# Designing a nanobody against shikimate kinase

The target is shikimate kinase from Syntrophobacteraceae: MKKGKIALIGFRATGKSLVGKILAMKTHWPLVDMDKELIASLGQDIDSYVRTYGWESFREAESKLLHALAERERLVVSTGGGVIERTVNREKLKEQFFVVWLRASPETIHARLLQDPETGANRPPLTHLPMENEIEEVLRRRAPLYEEIADLILDTDDASPEELVSRIILSAASS

The starting nanobody, numbered sequentially along its chain: DVQLVESGGGLVQPGGSLRLSCAASESLFSVYSMAWYRQGPGEQRELVAVIAWNGITRYADSVKGRFTISRDNAKNMVYLLMSNLRPEDTAVYYCNRVNSEPWGQGTQVTVSS

Co-folded model of the target and the binder:
Amino acid sequence: MKKGKIALIGFRATGKSLVGKILAMKTHWPLVDMDKELIASLGQDIDSYVRTYGWESFREAESKLLHALAERERLVVSTGGGVIERTVNREKLKEQFFVVWLRASPETIHARLLQDPETGANRPPLTHLPMENEIEEVLRRRAPLYEEIADLILDTDDASPEELVSRIILSAASS
Amino acid sequence: DVQLVESGGGLVQPGGSLRLSCAASESLFSVYSMAWYRQGPGEQRELVAVIAWNGITRYADSVKGRFTISRDNAKNMVYLLMSNLRPEDTAVYYCNRVNSEPWGQGTQVTVSS
Repeated sequence: MKKGKIALIGFRATGKSLVGKILAMKTHWPLVDMDKELIASLGQDIDSYVRTYGWESFREAESKLLHALAERERLVVSTGGGVIERTVNREKLKEQFFVVWLRASPETIHARLLQDPETGANRPPLTHLPMENEIEEVLRRRAPLYEEIADLILDTDDASPEELVSRIILSAASS
Repeated sequence: DVQLVESGGGLVQPGGSLRLSCAASESLFSVYSMAWYRQGPGEQRELVAVIAWNGITRYADSVKGRFTISRDNAKNMVYLLMSNLRPEDTAVYYCNRVNSEPWGQGTQVTVSS
């Protein structure tokens, strides 16, 4: 593989955690879930942290973790949906990782969040809009940023995690 | 799969000290946040100490100032230095990645006069 590490990017509920687990098993590389490690280091869930200290403080912690991971080899990183908000993170991801954008329609994302509301409870709202409209608005703004740095774009709406992982491995090996 | 092996427990008098060790088989151990937990007789397992991937440590109130968590990333080790032990510290101690399964057998610490 030309790049010795893989980053999964995309909005929440697009399958990054499950795809990441299977990818890690198949590659025999460790998986790092950035949100899980941030929660551990910050000592509270992301919603509570952001309510107390603000988004900018959270984004700084997120950047520090990403940059530390970028110095390692042979790992799969599942990123938070907002990791691409800071330019320095986009530059680091593009330079150091094979970047996979796991994409899903707003309708699929909404349906998945309704089935597992605990996933959403660890994230403060990004807007004042109802969830359906928030998903569409945030995704419209972020999609160009995901597209800018992705080496591979995969739609998760109708594909099995195993199929997605096979395509990731094949594409990463040929880059 | 990560294997975690706890050791270093034993019988100690109140006020004594012990150092627990946790050996991990994971090659990229340094990117994980690690923790010690304990479970006393008839009690639920409780978090004792955390050492995050970036070295930040946190402690349960009941052990703060007496216990020190540390890690050696070159050896894939986590340690718990327990000082000024009290009878209420008697428990089986477990290490693990934060919020992870499965659990090992743990190591027994018994503090009695």

Every structure and binding outcome here is a computational prediction, not a measurement.

## Trial 1

How does p.Val31Ser, in the binder's CDR1 loop, affect the bound state? It is predicted to destabilise it. Serine replaces a hydrophobic side chain with a small polar one, but neither version docks convincingly, so contacts cannot explain the result. The starting design remains the template, the best design so far.

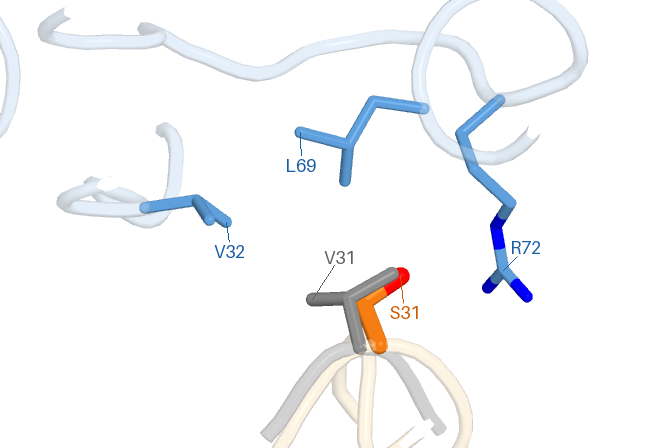
The p.Val31Ser change near target Val32, Leu69 and Arg72, with the old side chain gray, the new one orange and target residues blue. Each close-up shows one of several predicted models, with close polar atoms joined by dashes; the description keeps to bonds found in a majority of the models.

## Trial 2

How would binding shift with p.Tyr32Trp in CDR1 and p.Ala52Ser in CDR2? It is expected to weaken. One change enlarges an aromatic ring and the other adds a hydroxyl. Without a reliable pose, the cause is unclear, and both are dropped.

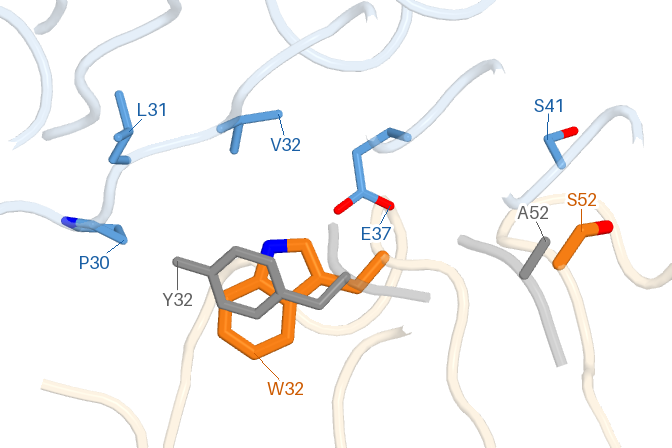
The p.Tyr32Trp and p.Ala52Ser changes, with target Pro30, Leu31, Val32, Glu37 and Ser41.

## Trial 3

Does a variant with p.Ser33Ala in CDR1 and p.Arg58Asn in CDR2 bind more tightly than the template? No, less tightly, the prediction says. The binder gives up a hydroxyl and a positive charge, and its placement stays uncertain. Neither change is kept.

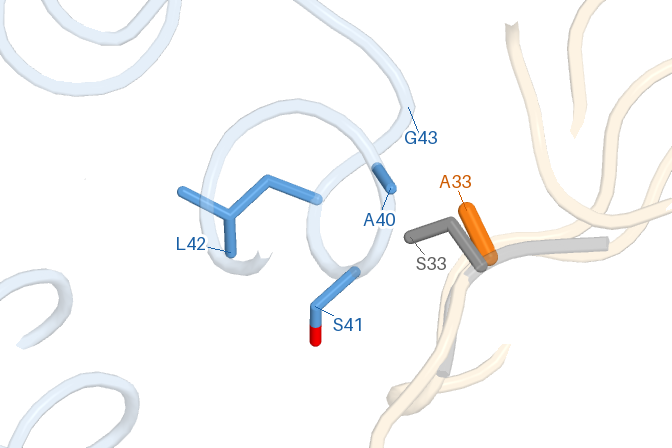
The p.Ser33Ala change, with the old binder laid onto the new pose beside target Ala40, Ser41, Leu42 and Gly43.

## Trial 4

Would p.Glu26Val in CDR1 and p.Ile56Gln in CDR2 be a gain or a loss for binding? A predicted loss. The first loop becomes more hydrophobic and the second more polar, but there are no trustworthy contacts to interpret. The template stands.

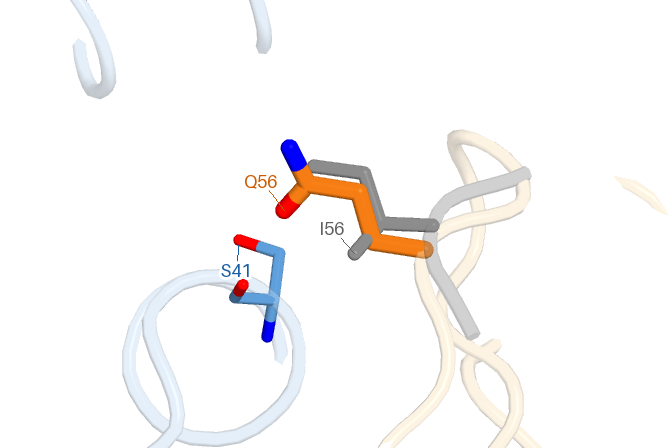
The p.Ile56Gln change, with target Ser41.

## Trial 5

What is the expected effect on affinity of p.Ser30Asp in CDR1 and p.Arg58His in CDR2? An increase, and a credible pose emerges.

The binder's Asp30 forms a salt bridge with Arg72 in a target loop. Its His58 rests on target Gly43 and hydrogen-bonds to the backbone of Ser41 and Gly43, where a helix ends. Glycine leaves the backbone accessible, which may suit a compact polar ring. Either change could be responsible, and both enter the template.

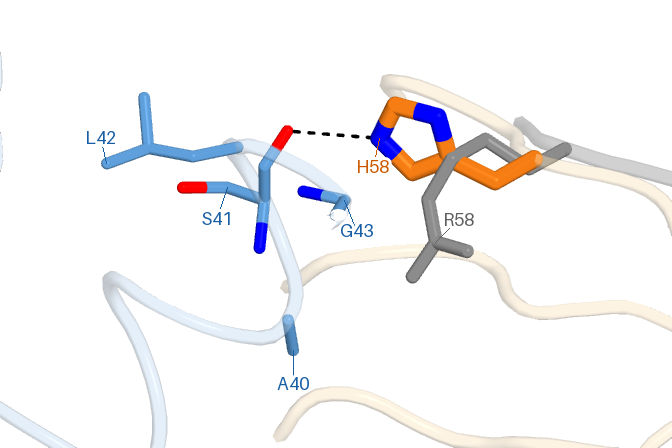
The p.Arg58His change, with target Ala40, Ser41, Leu42 and Gly43.

## Trial 6

What do p.Leu28Ala and p.Tyr32Phe, both in CDR1, do to the bound state? They are predicted to stabilise it.

Binder residue 28 touches target Pro30 as either leucine or alanine. The binder's Tyr32 lies against the target strand at Leu31 and Val32, hydrogen-bonding to the Leu31 backbone. Phe32 gives up that bond but extends the packing to Pro30. A nonpolar ring plausibly suits this hydrophobic patch, though its effect is not isolated. Both changes are carried forward.

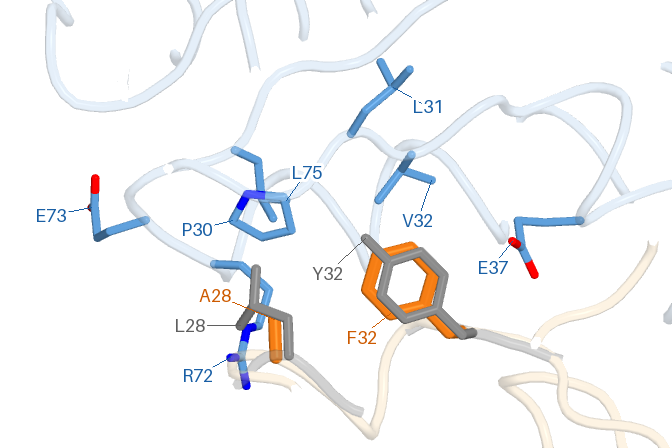
The p.Tyr32Phe and p.Leu28Ala changes, with target Pro30, Leu31, Val32, Glu37, Arg72, Glu73 and Leu75.

## Trial 7

How would binding respond to p.Asn54Tyr in CDR2 and p.Arg97Ser in CDR3? It is predicted to weaken sharply.

The binder's Asn54 only grazes target Ser41, whereas Tyr54 hydrogen-bonds to it. Binder Arg97 brushes target Leu31, while Ser97 makes no lasting contact. Elsewhere, binder Asn99 gains hydrogen bonds to target Glu37 and the Asp33 backbone. However, binder Phe32 loses target Leu31, and binder His58 loses a bond to the target's Ala40 backbone. Those disturbances may outweigh the new bonds. Both changes are discarded.

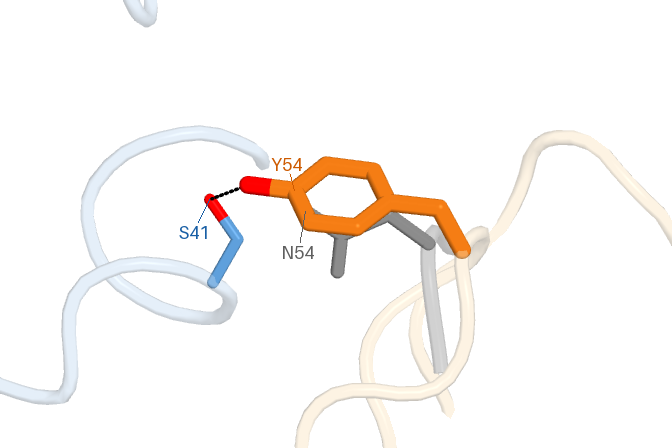
The p.Asn54Tyr change, with target Ser41.

## Trial 8

Does the binder hold on more tightly with p.Phe32Tyr and p.His58Ile? No, modelled binding is looser.

The binder's Tyr32 regains its bond to the target's Leu31 backbone but leaves Pro30, and binder Arg97 also bonds to that backbone. Binder Ile58 still meets target Gly43, but its hydrocarbon side chain cannot replace histidine's bonds to the Ala40, Ser41 and Gly43 backbone. That is a plausible cause, though tyrosine may contribute. The template is unchanged.

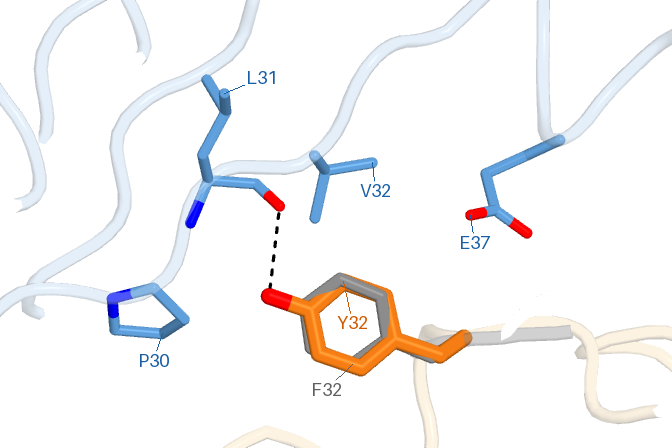
The p.Phe32Tyr change, with target Pro30, Leu31, Val32 and Glu37.

## Trial 9

Are p.Ser27Asn and p.Phe32Val, both in CDR1, a gain or a loss? Neither, as far as the prediction can tell.

The binder's Ser27 skims target Pro30, while Asn27 packs against it and bonds through its backbone to target Arg72. Valine at binder position 32 loses the ring's packing and only brushes target Val32 and Glu37. Meanwhile, binder Arg97 gains a salt bridge to Glu37 and a bond to the Leu31 backbone, perhaps compensating. Neither change is adopted.

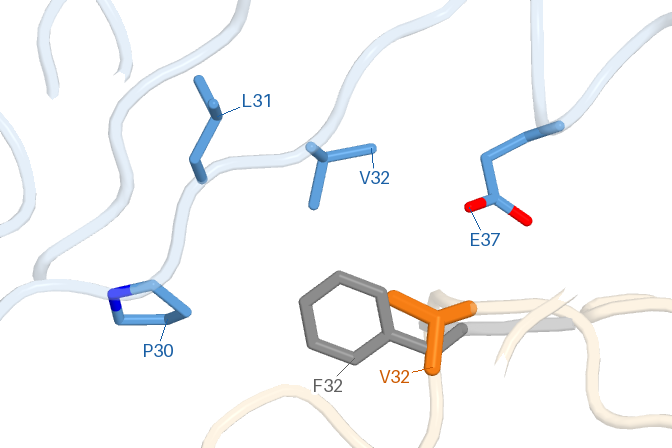
The p.Phe32Val change, with target Pro30, Leu31, Val32 and Glu37.

## Trial 10

What should happen to affinity with p.Asn54Pro in CDR2 and p.Val98Thr in CDR3? Next to nothing is predicted.

The binder's Pro54 loses only a faint contact with target Ser41, and its Thr98, shaped much like valine, still sits against target Ala40. Binder Glu26, Ala52 and Arg97 gain contacts with target Pro30, Ala40 and Leu31 respectively, while binder Phe32 loses Leu31. These shifts seem to balance, and the template stays.

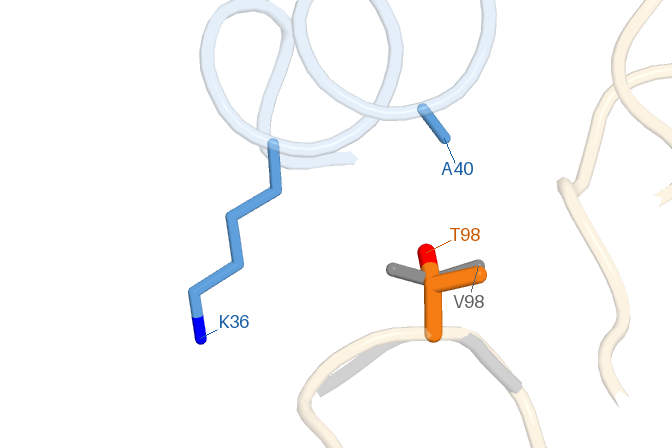
The p.Val98Thr change, with target Lys36 and Ala40.

## Trial 11

How does the bound state fare with p.Phe32Ile and p.Ile56Leu? Its predicted stability is about the same.

The binder's Ile32 trades the ring's packing for glancing contact with target Val32 and Glu37. As in the valine variant, binder Arg97 engages Glu37 and the Leu31 backbone, possibly making up the difference. Binder residue 56 only grazes target Ser41 either way. Neither change is retained.

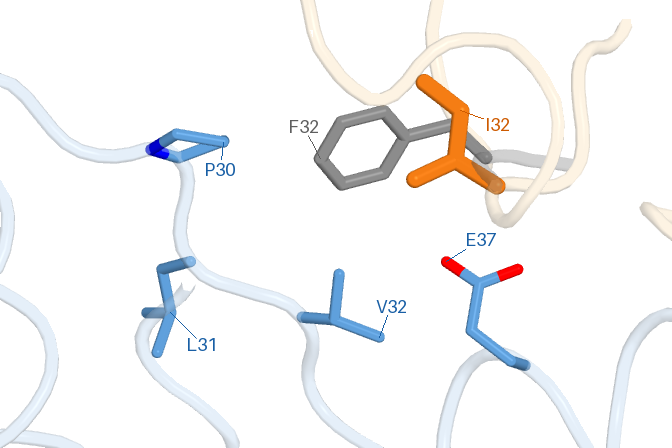
The p.Phe32Ile change, with target Pro30, Leu31, Val32 and Glu37.

## Trial 12

Which way would p.Phe32Tyr and the CDR2 change p.Trp53Asn move binding? It is expected to weaken.

The binder's Trp53 packs against Glu37 on one target helix and Leu65 and Ala68 on another. The much smaller Asn53 hardly reaches Glu37 and Leu65. Binder Tyr32 keeps target Pro30 and Leu31, bonding to the latter's backbone, but loses target Val32, which binder Val31 picks up. Losing tryptophan's broad surface probably hurts, although tyrosine could share the blame. Both changes are dropped.

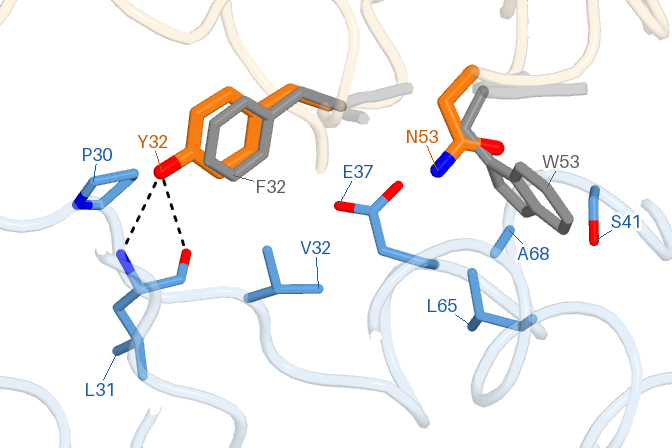
The p.Phe32Tyr and p.Trp53Asn changes, with target Pro30, Leu31, Val32, Glu37, Ser41, Leu65 and Ala68.

## Trial 13

Does the CDR3 variant p.Asn99Asp bind more tightly than the template? Yes, according to the prediction.

The binder's Asp99 keeps asparagine's backbone hydrogen bond to Lys36, on a target helix, and now packs against that residue too. A negative charge beside a lysine is the likely advantage. Made alone, this change earns the credit and joins the template.

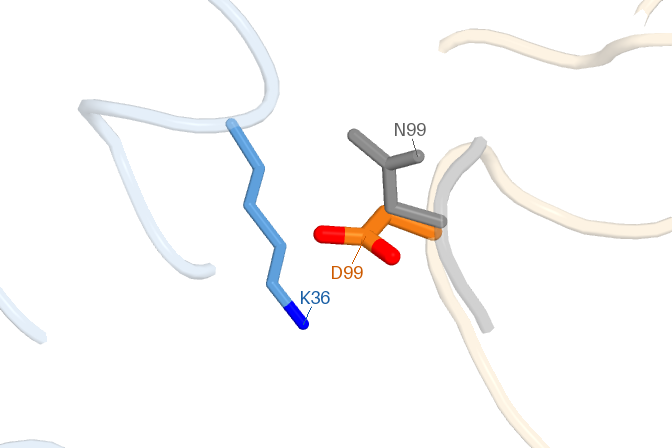
The p.Asn99Asp change, with target Lys36.

## Trial 14

Would p.Val31His and p.Ser33Val, both in CDR1, bring a gain or a loss? A large predicted loss, and the pose is no longer reliable.

In the template, binder Val31 packs against target Leu69 and Arg72, while binder Ser33 hydrogen-bonds to target Glu37 through both backbone and side chain. Histidine is bulkier and more polar than valine, and valine lacks serine's hydroxyl. Either could unseat the loop, and neither is kept.

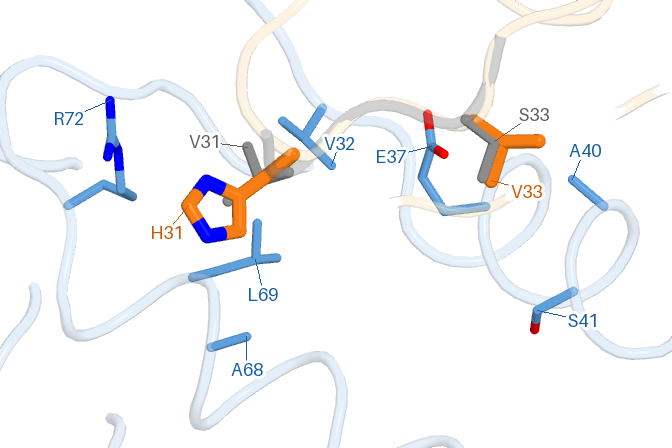
The p.Val31His and p.Ser33Val variant laid onto the earlier design's pose, with target Val32, Glu37, Ala40, Ser41, Ala68, Leu69 and Arg72.

## Trial 15

What affinity shift is expected from p.Asn54Asp and p.Ile56Ala, both in CDR2? An increase.

The binder's Asn54 and Ile56 only graze target Ser41. Now Asp54 hydrogen-bonds to it, Ala56 packs against it, and binder Ala52 gains contact with target Ala40. Short side chains may let the loop settle against this helix. The bond alone is probably insufficient, since the Tyr54 variant also has one. Both changes are kept.

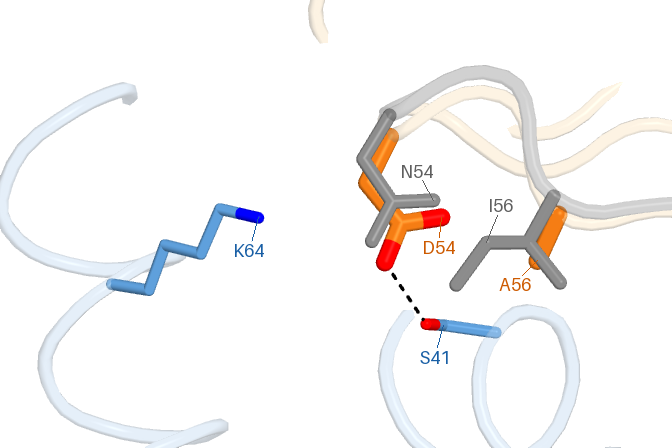
The p.Asn54Asp and p.Ile56Ala changes, with target Ser41 and Lys64.

## What this target wants

The best design combines the changes from trials 5, 6, 13 and 15, and is predicted to bind far better than the start, in a confident pose: DVQLVESGGGLVQPGGSLRLSCAASESAFDVFSMAWYRQGPGEQRELVAVIAWDGATHYADSVKGRFTISRDNAKNMVYLLMSNLRPEDTAVYYCNRVDSEPWGQGTQVTVSS

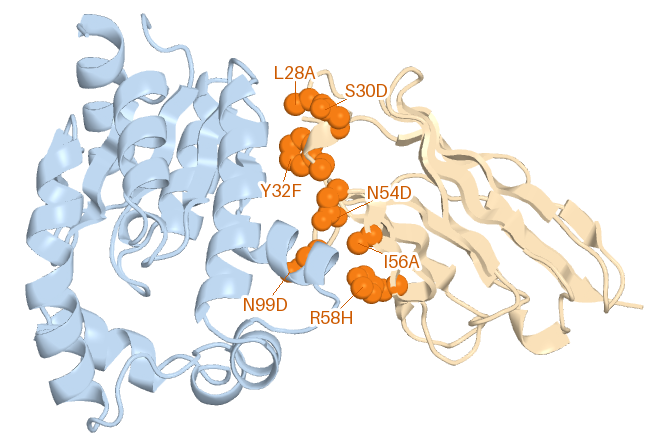
The final complex, with the target pale blue, the binder pale orange and side chains that differ from the start as orange spheres.

The predictions favor acidic binder residues facing the target's positive charges: Asp30 at Arg72 and Asp99 at Lys36, both salt bridges in the final model.

They also favor hydrophobic packing, with binder Val31 against target Leu69 and Arg72, and the large Trp53 ring spanning target Glu37, Lys64, Leu65 and Ala68. Binder Phe32 covers target Pro30, Leu31 and Val32, though variants with valine or isoleucine there fare similarly.

Along the target helix carrying Glu37, Ala40 and Ser41, compact side chains suit the models. The binder's Ser33, Asp54 and His58 supply hydrogen bonds, while its Val50, Ala52, Ala56 and Val98 supply packing.

The predictions argue against replacing the binder's Val31 or Ser33, shrinking Trp53, putting tyrosine back at 32, making 58 nonpolar, or pairing a bulky 54 with the loss of Arg97. Most of this evidence comes from paired changes, so each individual warning is an inference.